Mutating a nanobody against KaiB

The target is the circadian clock protein KaiB from Longimicrobium: MHDSSGAAAPLRLRLYISGNAPNSLSAIRNLRVIAGEHLSGPYEIEVVDVVTDGVRAVHDRILVTPTLLLVDHPHVRVLGNLSDTARVLATILPHDQPHARS

The starting binder is a nanobody, numbered sequentially rather than by an antibody scheme: DVQLVESGGGLVQPGGSLRLSCAASGFTISRYDMGWFRQAPGKEREFIGAIMPPRNGKFYAISEKGRFTISRDNSKNTLYLQMNSLRPEDTAVYYCAKMSGDEVVSAGSYDYWGQGTLVTVSS

Predicted structure:
């Protein structure tokens, strides 16, 4: 059961990118489509450019971009441009927190 | 006739807060991705964040964790940007925009823009 009294907080994702690199732009585009088509609850995606915010990338131990992680479970991550929809969904969908249903 | 009109800009002291509004007409904002950008003098437009239908999914560029929040009021057809803990480097013209393309962080994916509202954070 979603505990609306304690935290109606969105699913928080962080996508580390490197400037306008093609794989970084693809990851942003793919994540937008995947989240919009498959997540039922609220979500927030933080896009962090390691070129301008290297401190955050070091803190999260980002070794390659693009990298998607769950903010509340930062060990849960997907590397690459997120073109493998099934892999991205397997990672993020279990954390989807839809509003009360039924 | 699509129009976007930003308001709420002004002079604010560092540490202050502002809420910007973007009143839309000629289309229903709840059906489109809507974004906020800013442009400081001599700089390119910088993506701040966007809000997406149907579940109000949000994208944010991180320049400062949690300071900016995008929201919308569909009954007023209005998009908002709440800005807290403002700093002199937040001084810019702020724009809202309607997305038409597929790259949420790219200004080129937005086909309609407001005229902008100036935010000045003076130390």
């Amino acid at each position: 059961m979603h505990d609306s009294s304690g935290a109606a907080a969105p699913l928080r994702l962080r996508l580390y990118i490197s400037g306008n690199a093609p794989n970084s732009l693809s990851a942003i585009r793919n994540l937008r489509v995947i989240a919009g088509e498959h997540l039922s609850g609220p979500y927030e995606i933080e896009v962090v450019d390691v070129v301008t915010d290297g401190v955050r990338a070091v803190h999260d131990r980002i070794l390659v971009t693009p990298t998607l992680l769950l903010v509340d479970h930062p060990h849960v991550r997907v590397l690459g441009n997120l073109s493998d929809t099934a892999r991205v969904l397997a990672t993020i969908l279990p954390h989807d927190q839809p509003h009360a249903r039924s | 006739d699509v129009q976007l009109v930003e308001s709420g800009g002004g002079l604010v002291q560092p540490g202050g807060s502002l809420r910007l509004s973007c009143a839309a007409s000629g289309f229903t904002i709840s059906r489109y991705d809507m974004g906020w950008f800013r442009q400081a003098p001599g700089k390119e437009r910088e993506f701040i964040g966007a809000i997406m239908p149907p579940r109000n999914g949000k994208f944010y560029a991180i320049s400062e964790k949690g300071r900016f929040t995008i929201s919308r009021d569909n009954s007023k057809n209005t998009l908002y940007l709440q800005m807290n803990s403002l700093r002199p480097e937040d001084t810019a013209v702020y724009y809202c925009a309607k997305m038409s393309g597929d790259e949420v962080v790219s200004a080129g994916s937005y086909d309609y823009w407001g005229q902008g509202t100036l935010v000045t954070v003076s130390s």

Every structure and outcome here is a computational prediction, not a laboratory measurement.

Were the binder to carry N56F and D102Y, how would it fare relative to the starting design?

Result: Likely far worse. Binder N56 in CDR2 starts out grazing target Y43, while D102 in CDR3 rests against target R29. With two aromatic rings in their place, the binder has no reliable predicted position on KaiB. Added bulk may be the trouble, but neither mutation can be singled out. The starting sequence remains the working design.

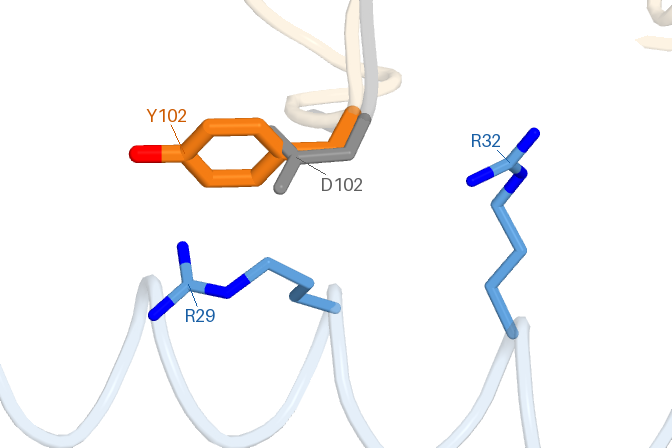
D102Y is laid onto the earlier design's pose near target R29 and R32, with the old side chain gray, the new one orange and target residues blue. These views use one predicted model apiece and draw its polar contacts as dashes; the text counts only contacts that most of the models share.

Which label fits K58Q with F59V: beneficial, detrimental or neutral?

Result: Strongly detrimental, by prediction. In CDR2, binder K58 pairs its backbone with target Y43 and I45 and leans on E44, while binder F59 lies against target R32, I45 and V47. The variant cannot be placed with confidence, perhaps because the shorter side chains support this pairing less well. Neither mutation is kept.

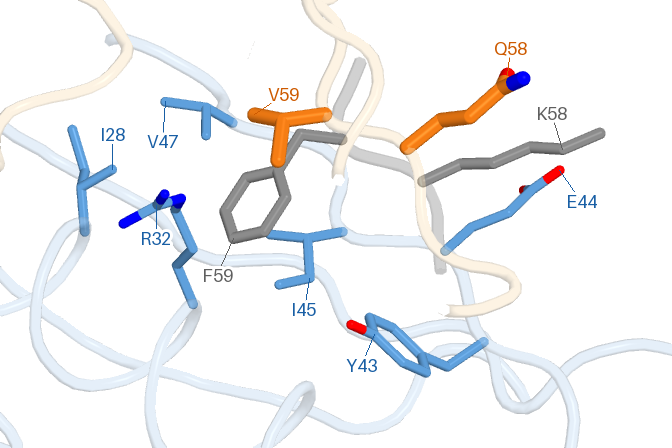
F59V and K58Q are shown with target R32, Y43, E44, I45 and V47.

Do P54K and V104I compromise binding?

Result: They don't; they strengthen predicted binding. In CDR3, binder V104 only skims target I28 and R32, whereas isoleucine, one carbon larger, settles against R32. Binder position 54 trades a faint contact with target G36 for one with Y43. Closer packing is a plausible reason, though either mutation could contribute. Both enter the working design.

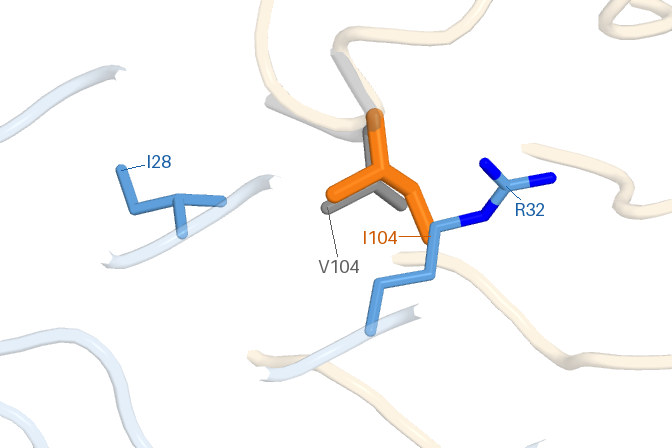
V104I is shown beside target I28 and R32.

How would a binder carrying K54V and M99Q compare with the working design?

Result: Likely far worse. Binder M99 in CDR3 lies against target R32, which the more polar glutamine hardly reaches. At binder position 54, valine is as marginal a contact as lysine. These small changes do not clearly explain so large a drop, and the pair is discarded.

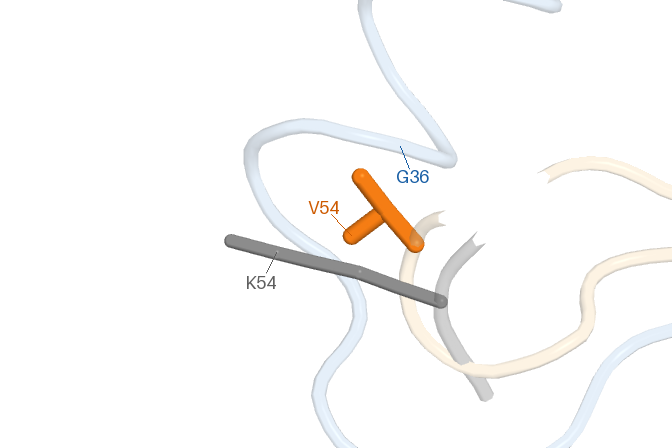
K54V is shown near target G36.

Is the pairing of R55G and F59N beneficial, detrimental or neutral?

Result: Predicted to be strongly detrimental. Binder R55 in CDR2 hydrogen-bonds to the backbone of target loop residues L39 and S40, while glycine holds no lasting contact. Binder N59 keeps target I45 but gives up R32 and V47, and binder M52 leaves target Y43. Loosening several parts of CDR2 at once probably accounts for the loss. The working design stands.

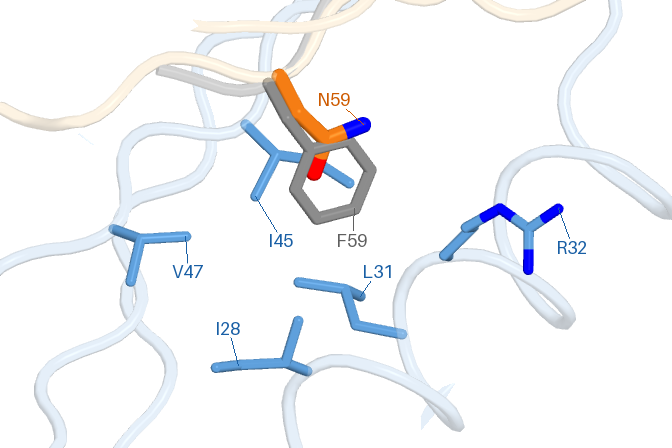
F59N is shown with target I28, L31, R32, I45 and V47.

Is binding compromised by D33E and R55N?

Result: Yes, predicted binding is severely compromised. In CDR1, binder E33 retains aspartate's salt bridge to target R32. Binder N55 still bonds to the backbone of target L39, but no longer to that of S40. The binder shifts, pulling its M52 and M99 off target R32, which suggests that preserving a charge pair is not enough when the packing around it is lost. Both mutations are dropped.

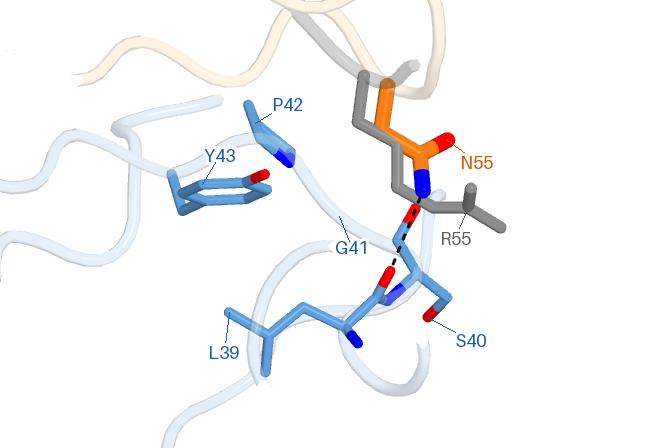
R55N is shown along target L39, S40, G41, P42 and Y43.

Were the binder to carry Y32N and V105M, how would it fare?

Result: Likely better than the working design. Binder position 32 in CDR1 has no persistent target contact in either form. In CDR3, binder V105 touches target I28, and the longer, flexible methionine reaches both I28 and V47. Bridging these hydrophobic residues of the target's helix and strand may explain the gain, although M105 is not tested alone. Both mutations carry forward.

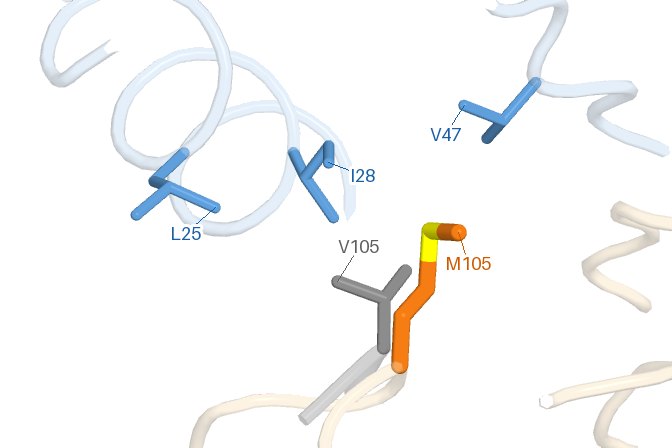
V105M is shown with target L25, I28 and V47.

Which label suits G57A with I104T: beneficial, detrimental or neutral?

Result: Strongly detrimental in the prediction. Binder A57 in CDR2 presses on target Y43, which glycine only brushes, and binder T104 replaces isoleucine's packing on target R32 with a hydrogen bond. New contacts need not help: the loop may depend on glycine's backbone freedom, or position 104 may prefer a nonpolar side chain. Neither mutation stays.

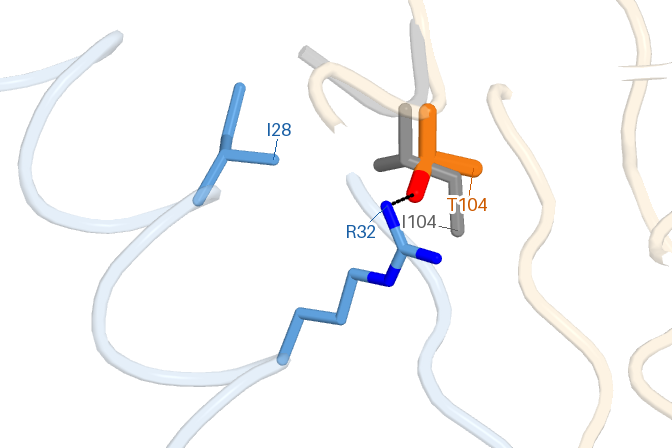
I104T is shown beside target I28 and R32.

Do D33L and F59Y compromise binding?

Result: Yes, modelled binding is weaker. Binder Y59 gains a hydrogen bond to the backbone of target R32 but loses V47, and the uncharged binder L33 cannot form the salt bridge to that arginine. Binder M52 and R55 also lose some packing. The new bond, and another from binder S63 to target R56, apparently fail to cover these losses. The pair is set aside.

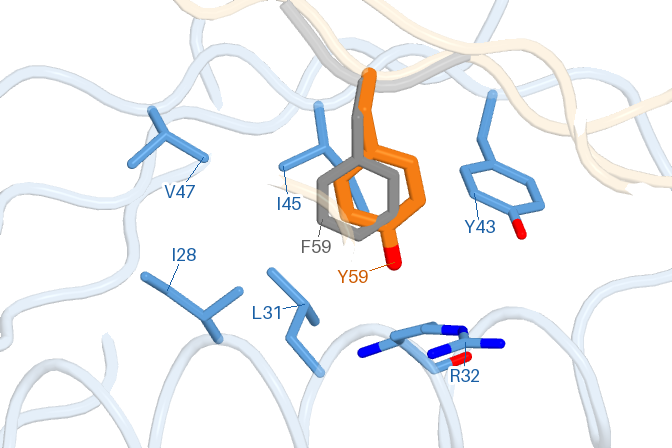
F59Y is shown with target R32, Y43, I45 and V47.

How would the binder fare with D33Y and F59V?

Result: Likely on par with the working design. Binder V59 retains only target I45, while binder Y33 exchanges the salt bridge for a hydrogen bond and packing with target R32, and the binder shifts. F59V fares much worse alongside K58Q, so the ring at position 33 may be making up for the one removed at 59. The working design is unchanged.

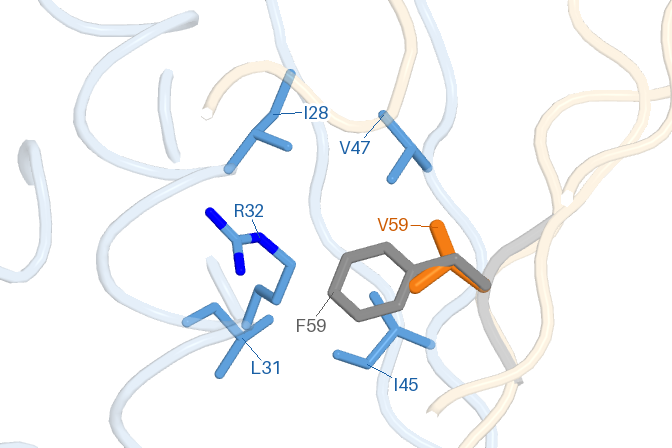
F59V is shown with target I28, L31, R32, I45 and V47.

Are D33G and F59D together beneficial, detrimental or neutral?

Result: Computed to be strongly detrimental. Glycine removes binder D33's salt bridge to target R32, and aspartate puts a charge where binder F59 meets the hydrophobic target residues I45 and V47. Either could be costly, but no dependable complex emerges to show how. Neither is retained.

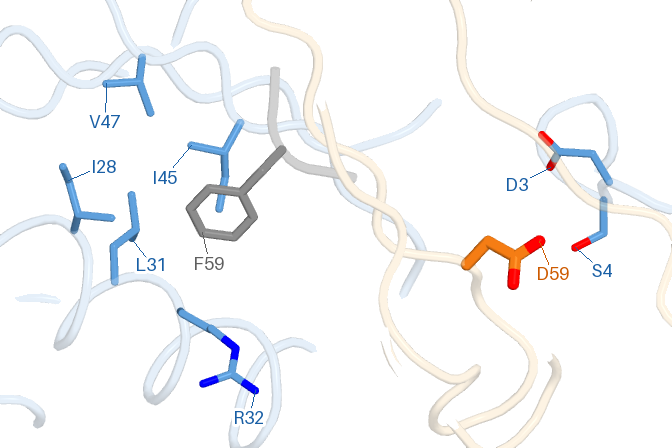
F59D is laid onto the earlier design's pose near target I28, R32, I45 and V47.

Would N56D and M99L compromise binding?

Result: No, predicted binding is about the same. Binder D56 grazes target Y43 just as asparagine does, and binder L99 has less contact with target R32 than methionine has. Close packing from position 99 therefore seems dispensable. The working design stays as it is.

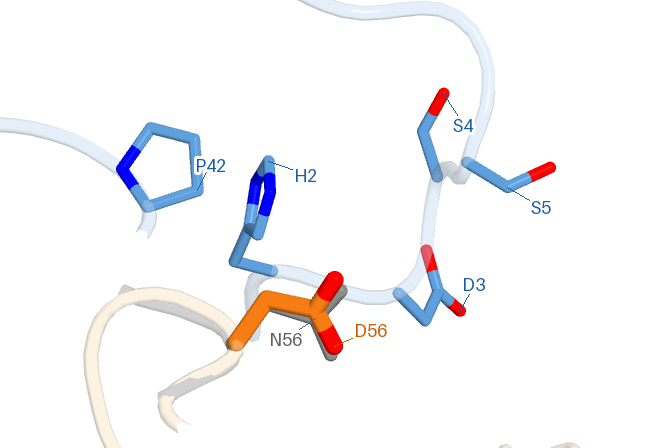
N56D is shown with target H2, D3, S4, S5 and P42.

Were the binder to carry F59I and I104P, how would it compare with the working design?

Result: Likely worse. Binder I59 holds target R32 and I45 but loses V47. Binder P104 lies against target I28 and R32, and binder D102 gains a salt bridge to target R29. The contacts alone do not explain the decline; the missing ring or proline's rigid backbone may matter. The pair is not adopted.

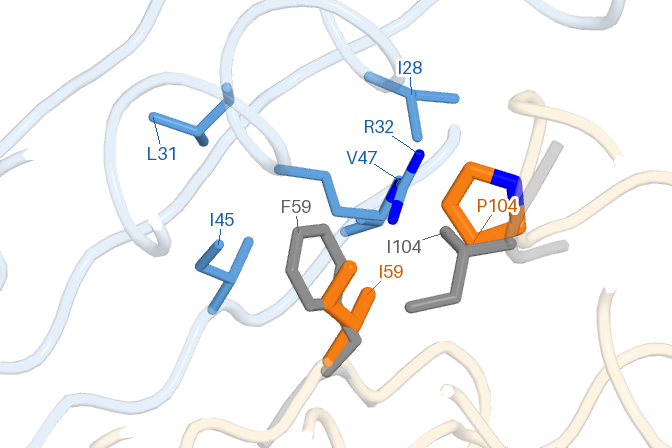
F59I and I104P are shown with target I28, R32, I45 and V47.

Which describes P53S with M99L: beneficial, detrimental or neutral?

Result: Beneficial, by prediction. Binder position 53 in CDR2 makes no lasting target contact before or after, and binder L99 again only skims target R32. Elsewhere, binder K54 gains a salt bridge to target E37, binder F59 meets target Y43, and binder E103 settles against target R29, while binder M52, R55 and M105 each lose some packing. Replacing proline may let CDR2 resettle, though serine is not tested without L99. Both join the working design.

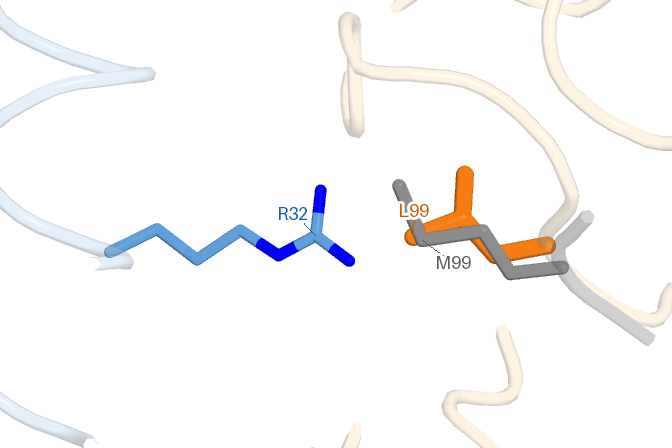
M99L is shown beside target R32.

Do F59E and E103F compromise binding?

Result: Yes, computed binding falls sharply. Binder E59 keeps target I45 but loses the ring's contacts with R32 and Y43. In CDR3, binder F103 rests on target L25 and R29 but forfeits glutamate's salt bridge to R29. Putting charge into a largely nonpolar site while removing it from a complementary one probably suits neither. Both are rejected.

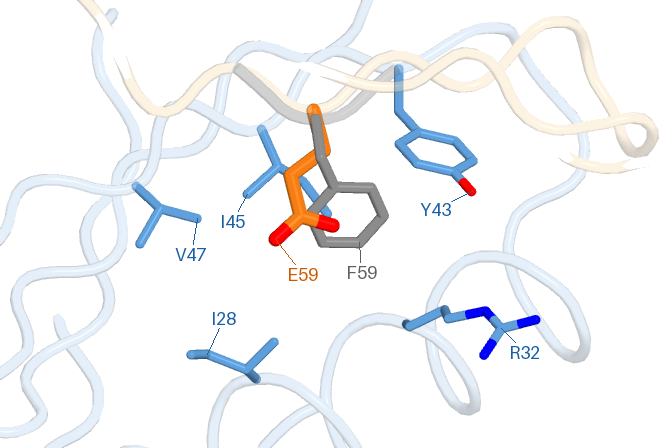
F59E is shown with target I28, R32, Y43, I45 and V47.

How would a binder with G57D and G101E fare against KaiB?

Result: Likely far worse than the working design. Binder G57 sits at the edge of target Y43, and the backbone of binder G101 in CDR3 hydrogen-bonds to target R32. With both glycines replaced by acids, the binder's placement is uncertain. Crowding or strain at position 57 would fit the G57A trial too, but remains an inference. The glycines stay.

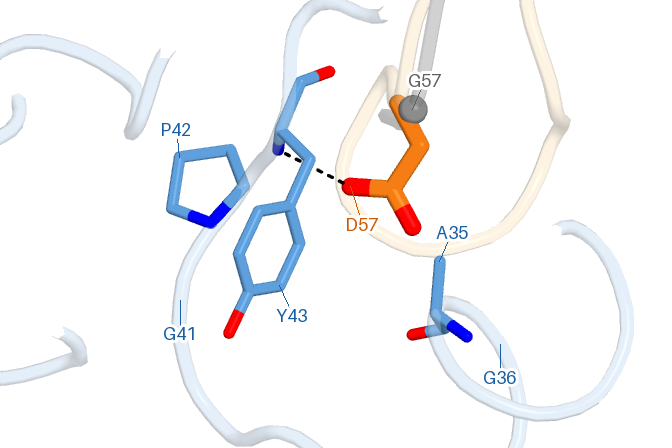
G57D is shown with target A35, G36, G41, P42 and Y43.

Is M52I with K54P beneficial, detrimental or neutral?

Result: Expected to be strongly detrimental. The branched binder I52 loses methionine's contact with target R32, and proline removes binder K54's packing on target G36 and salt bridge to E37. Neighbouring binder R55 also lets go of target L39 and Y43, suggesting that the disturbance spreads along CDR2. Neither mutation carries forward.

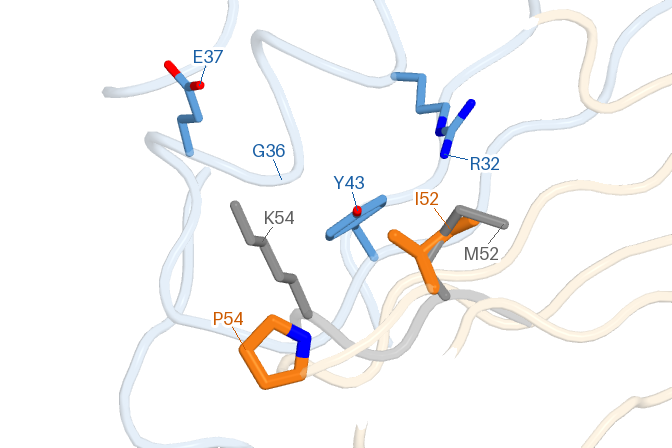
K54P and M52I are shown with target R32, G36, E37 and Y43.

Is binding compromised by S30G and A107P?

Result: No, modelled binding is essentially unchanged. Binder positions 30 in CDR1 and 107 in CDR3 have no sustained contact with KaiB before or after, which probably explains their tolerance. The working design keeps S30 and A107.

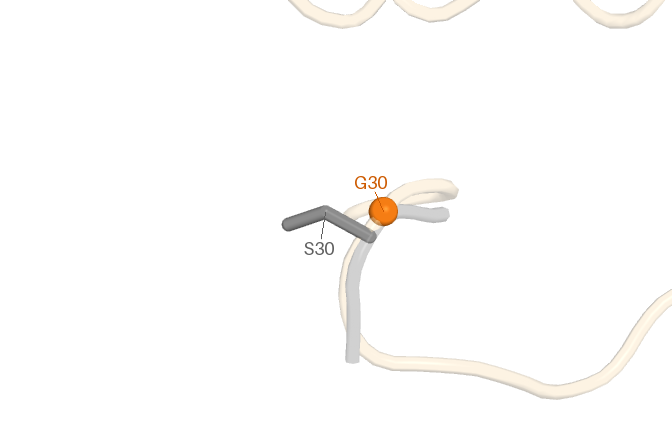
S30G is shown with no target residue close enough to draw.

Were the binder to carry R55L and G101R, how would it fare?

Result: Likely on par with the working design. Binder L55 loses arginine's hydrogen bond to the backbone of target L39 but still lies against L39 and Y43, and also meets S40. Binder R101 lacks glycine's backbone bond to target R32, and the bridge from binder K54 to target E37 disappears. Leucine's packing may compensate, or these polar links may contribute little. Neither mutation is kept.

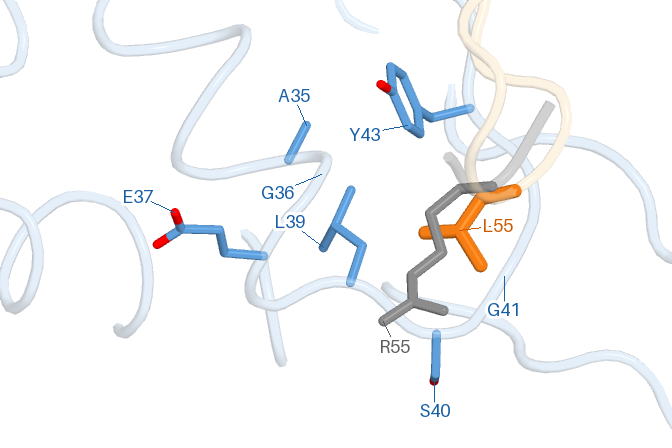
R55L is shown with target E37, L39, S40, G41 and Y43.

The best design overall carries Y32N, P53S, P54K, M99L, V104I and V105M, and is predicted to be far better than the start, with a confidently modelled interface: DVQLVESGGGLVQPGGSLRLSCAASGFTISRNDMGWFRQAPGKEREFIGAIMSKRNGKFYAISEKGRFTISRDNSKNTLYLQMNSLRPEDTAVYYCAKLSGDEIMSAGSYDYWGQGTLVTVSS

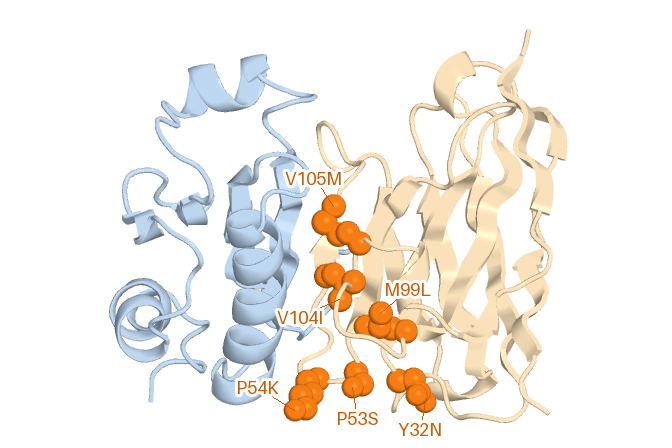
The whole final complex shows the target in pale blue and the binder in pale orange, with side chains that differ from the start as orange spheres.

Against KaiB, the predictions favor a binder that pairs with the target's strand and covers the neighbouring helix. Binder K58 and Y60 supply backbone hydrogen bonds to target Y43, I45 and V47. On the helix, target R32 is the hub, receiving a salt bridge from binder D33, a backbone hydrogen bond from binder G101, and packing from binder M52, F59 and I104. Phenylalanine is the safest choice at binder position 59, since every variant replacing it does worse except the one that also puts tyrosine at 33.

Around that core, the predictions favor nonpolar binder side chains with enough reach: isoleucine at 104 for target I28 and R32, and methionine at 105 for target V47. Binder E103 and K54 offer opposite charges to target R29 and E37, although the E37 bridge appears expendable. Serine at binder position 53 with leucine at 99 seems to help indirectly, and position 55 accepts arginine or leucine against the target loop around L39.

The predictions argue against acidic or small polar residues at binder position 59, against replacing binder G57, and against stripping contacts from target R32 without supplying others. Because every trial changes two residues, these preferences are inferred from combinations and are firmest where several trials agree.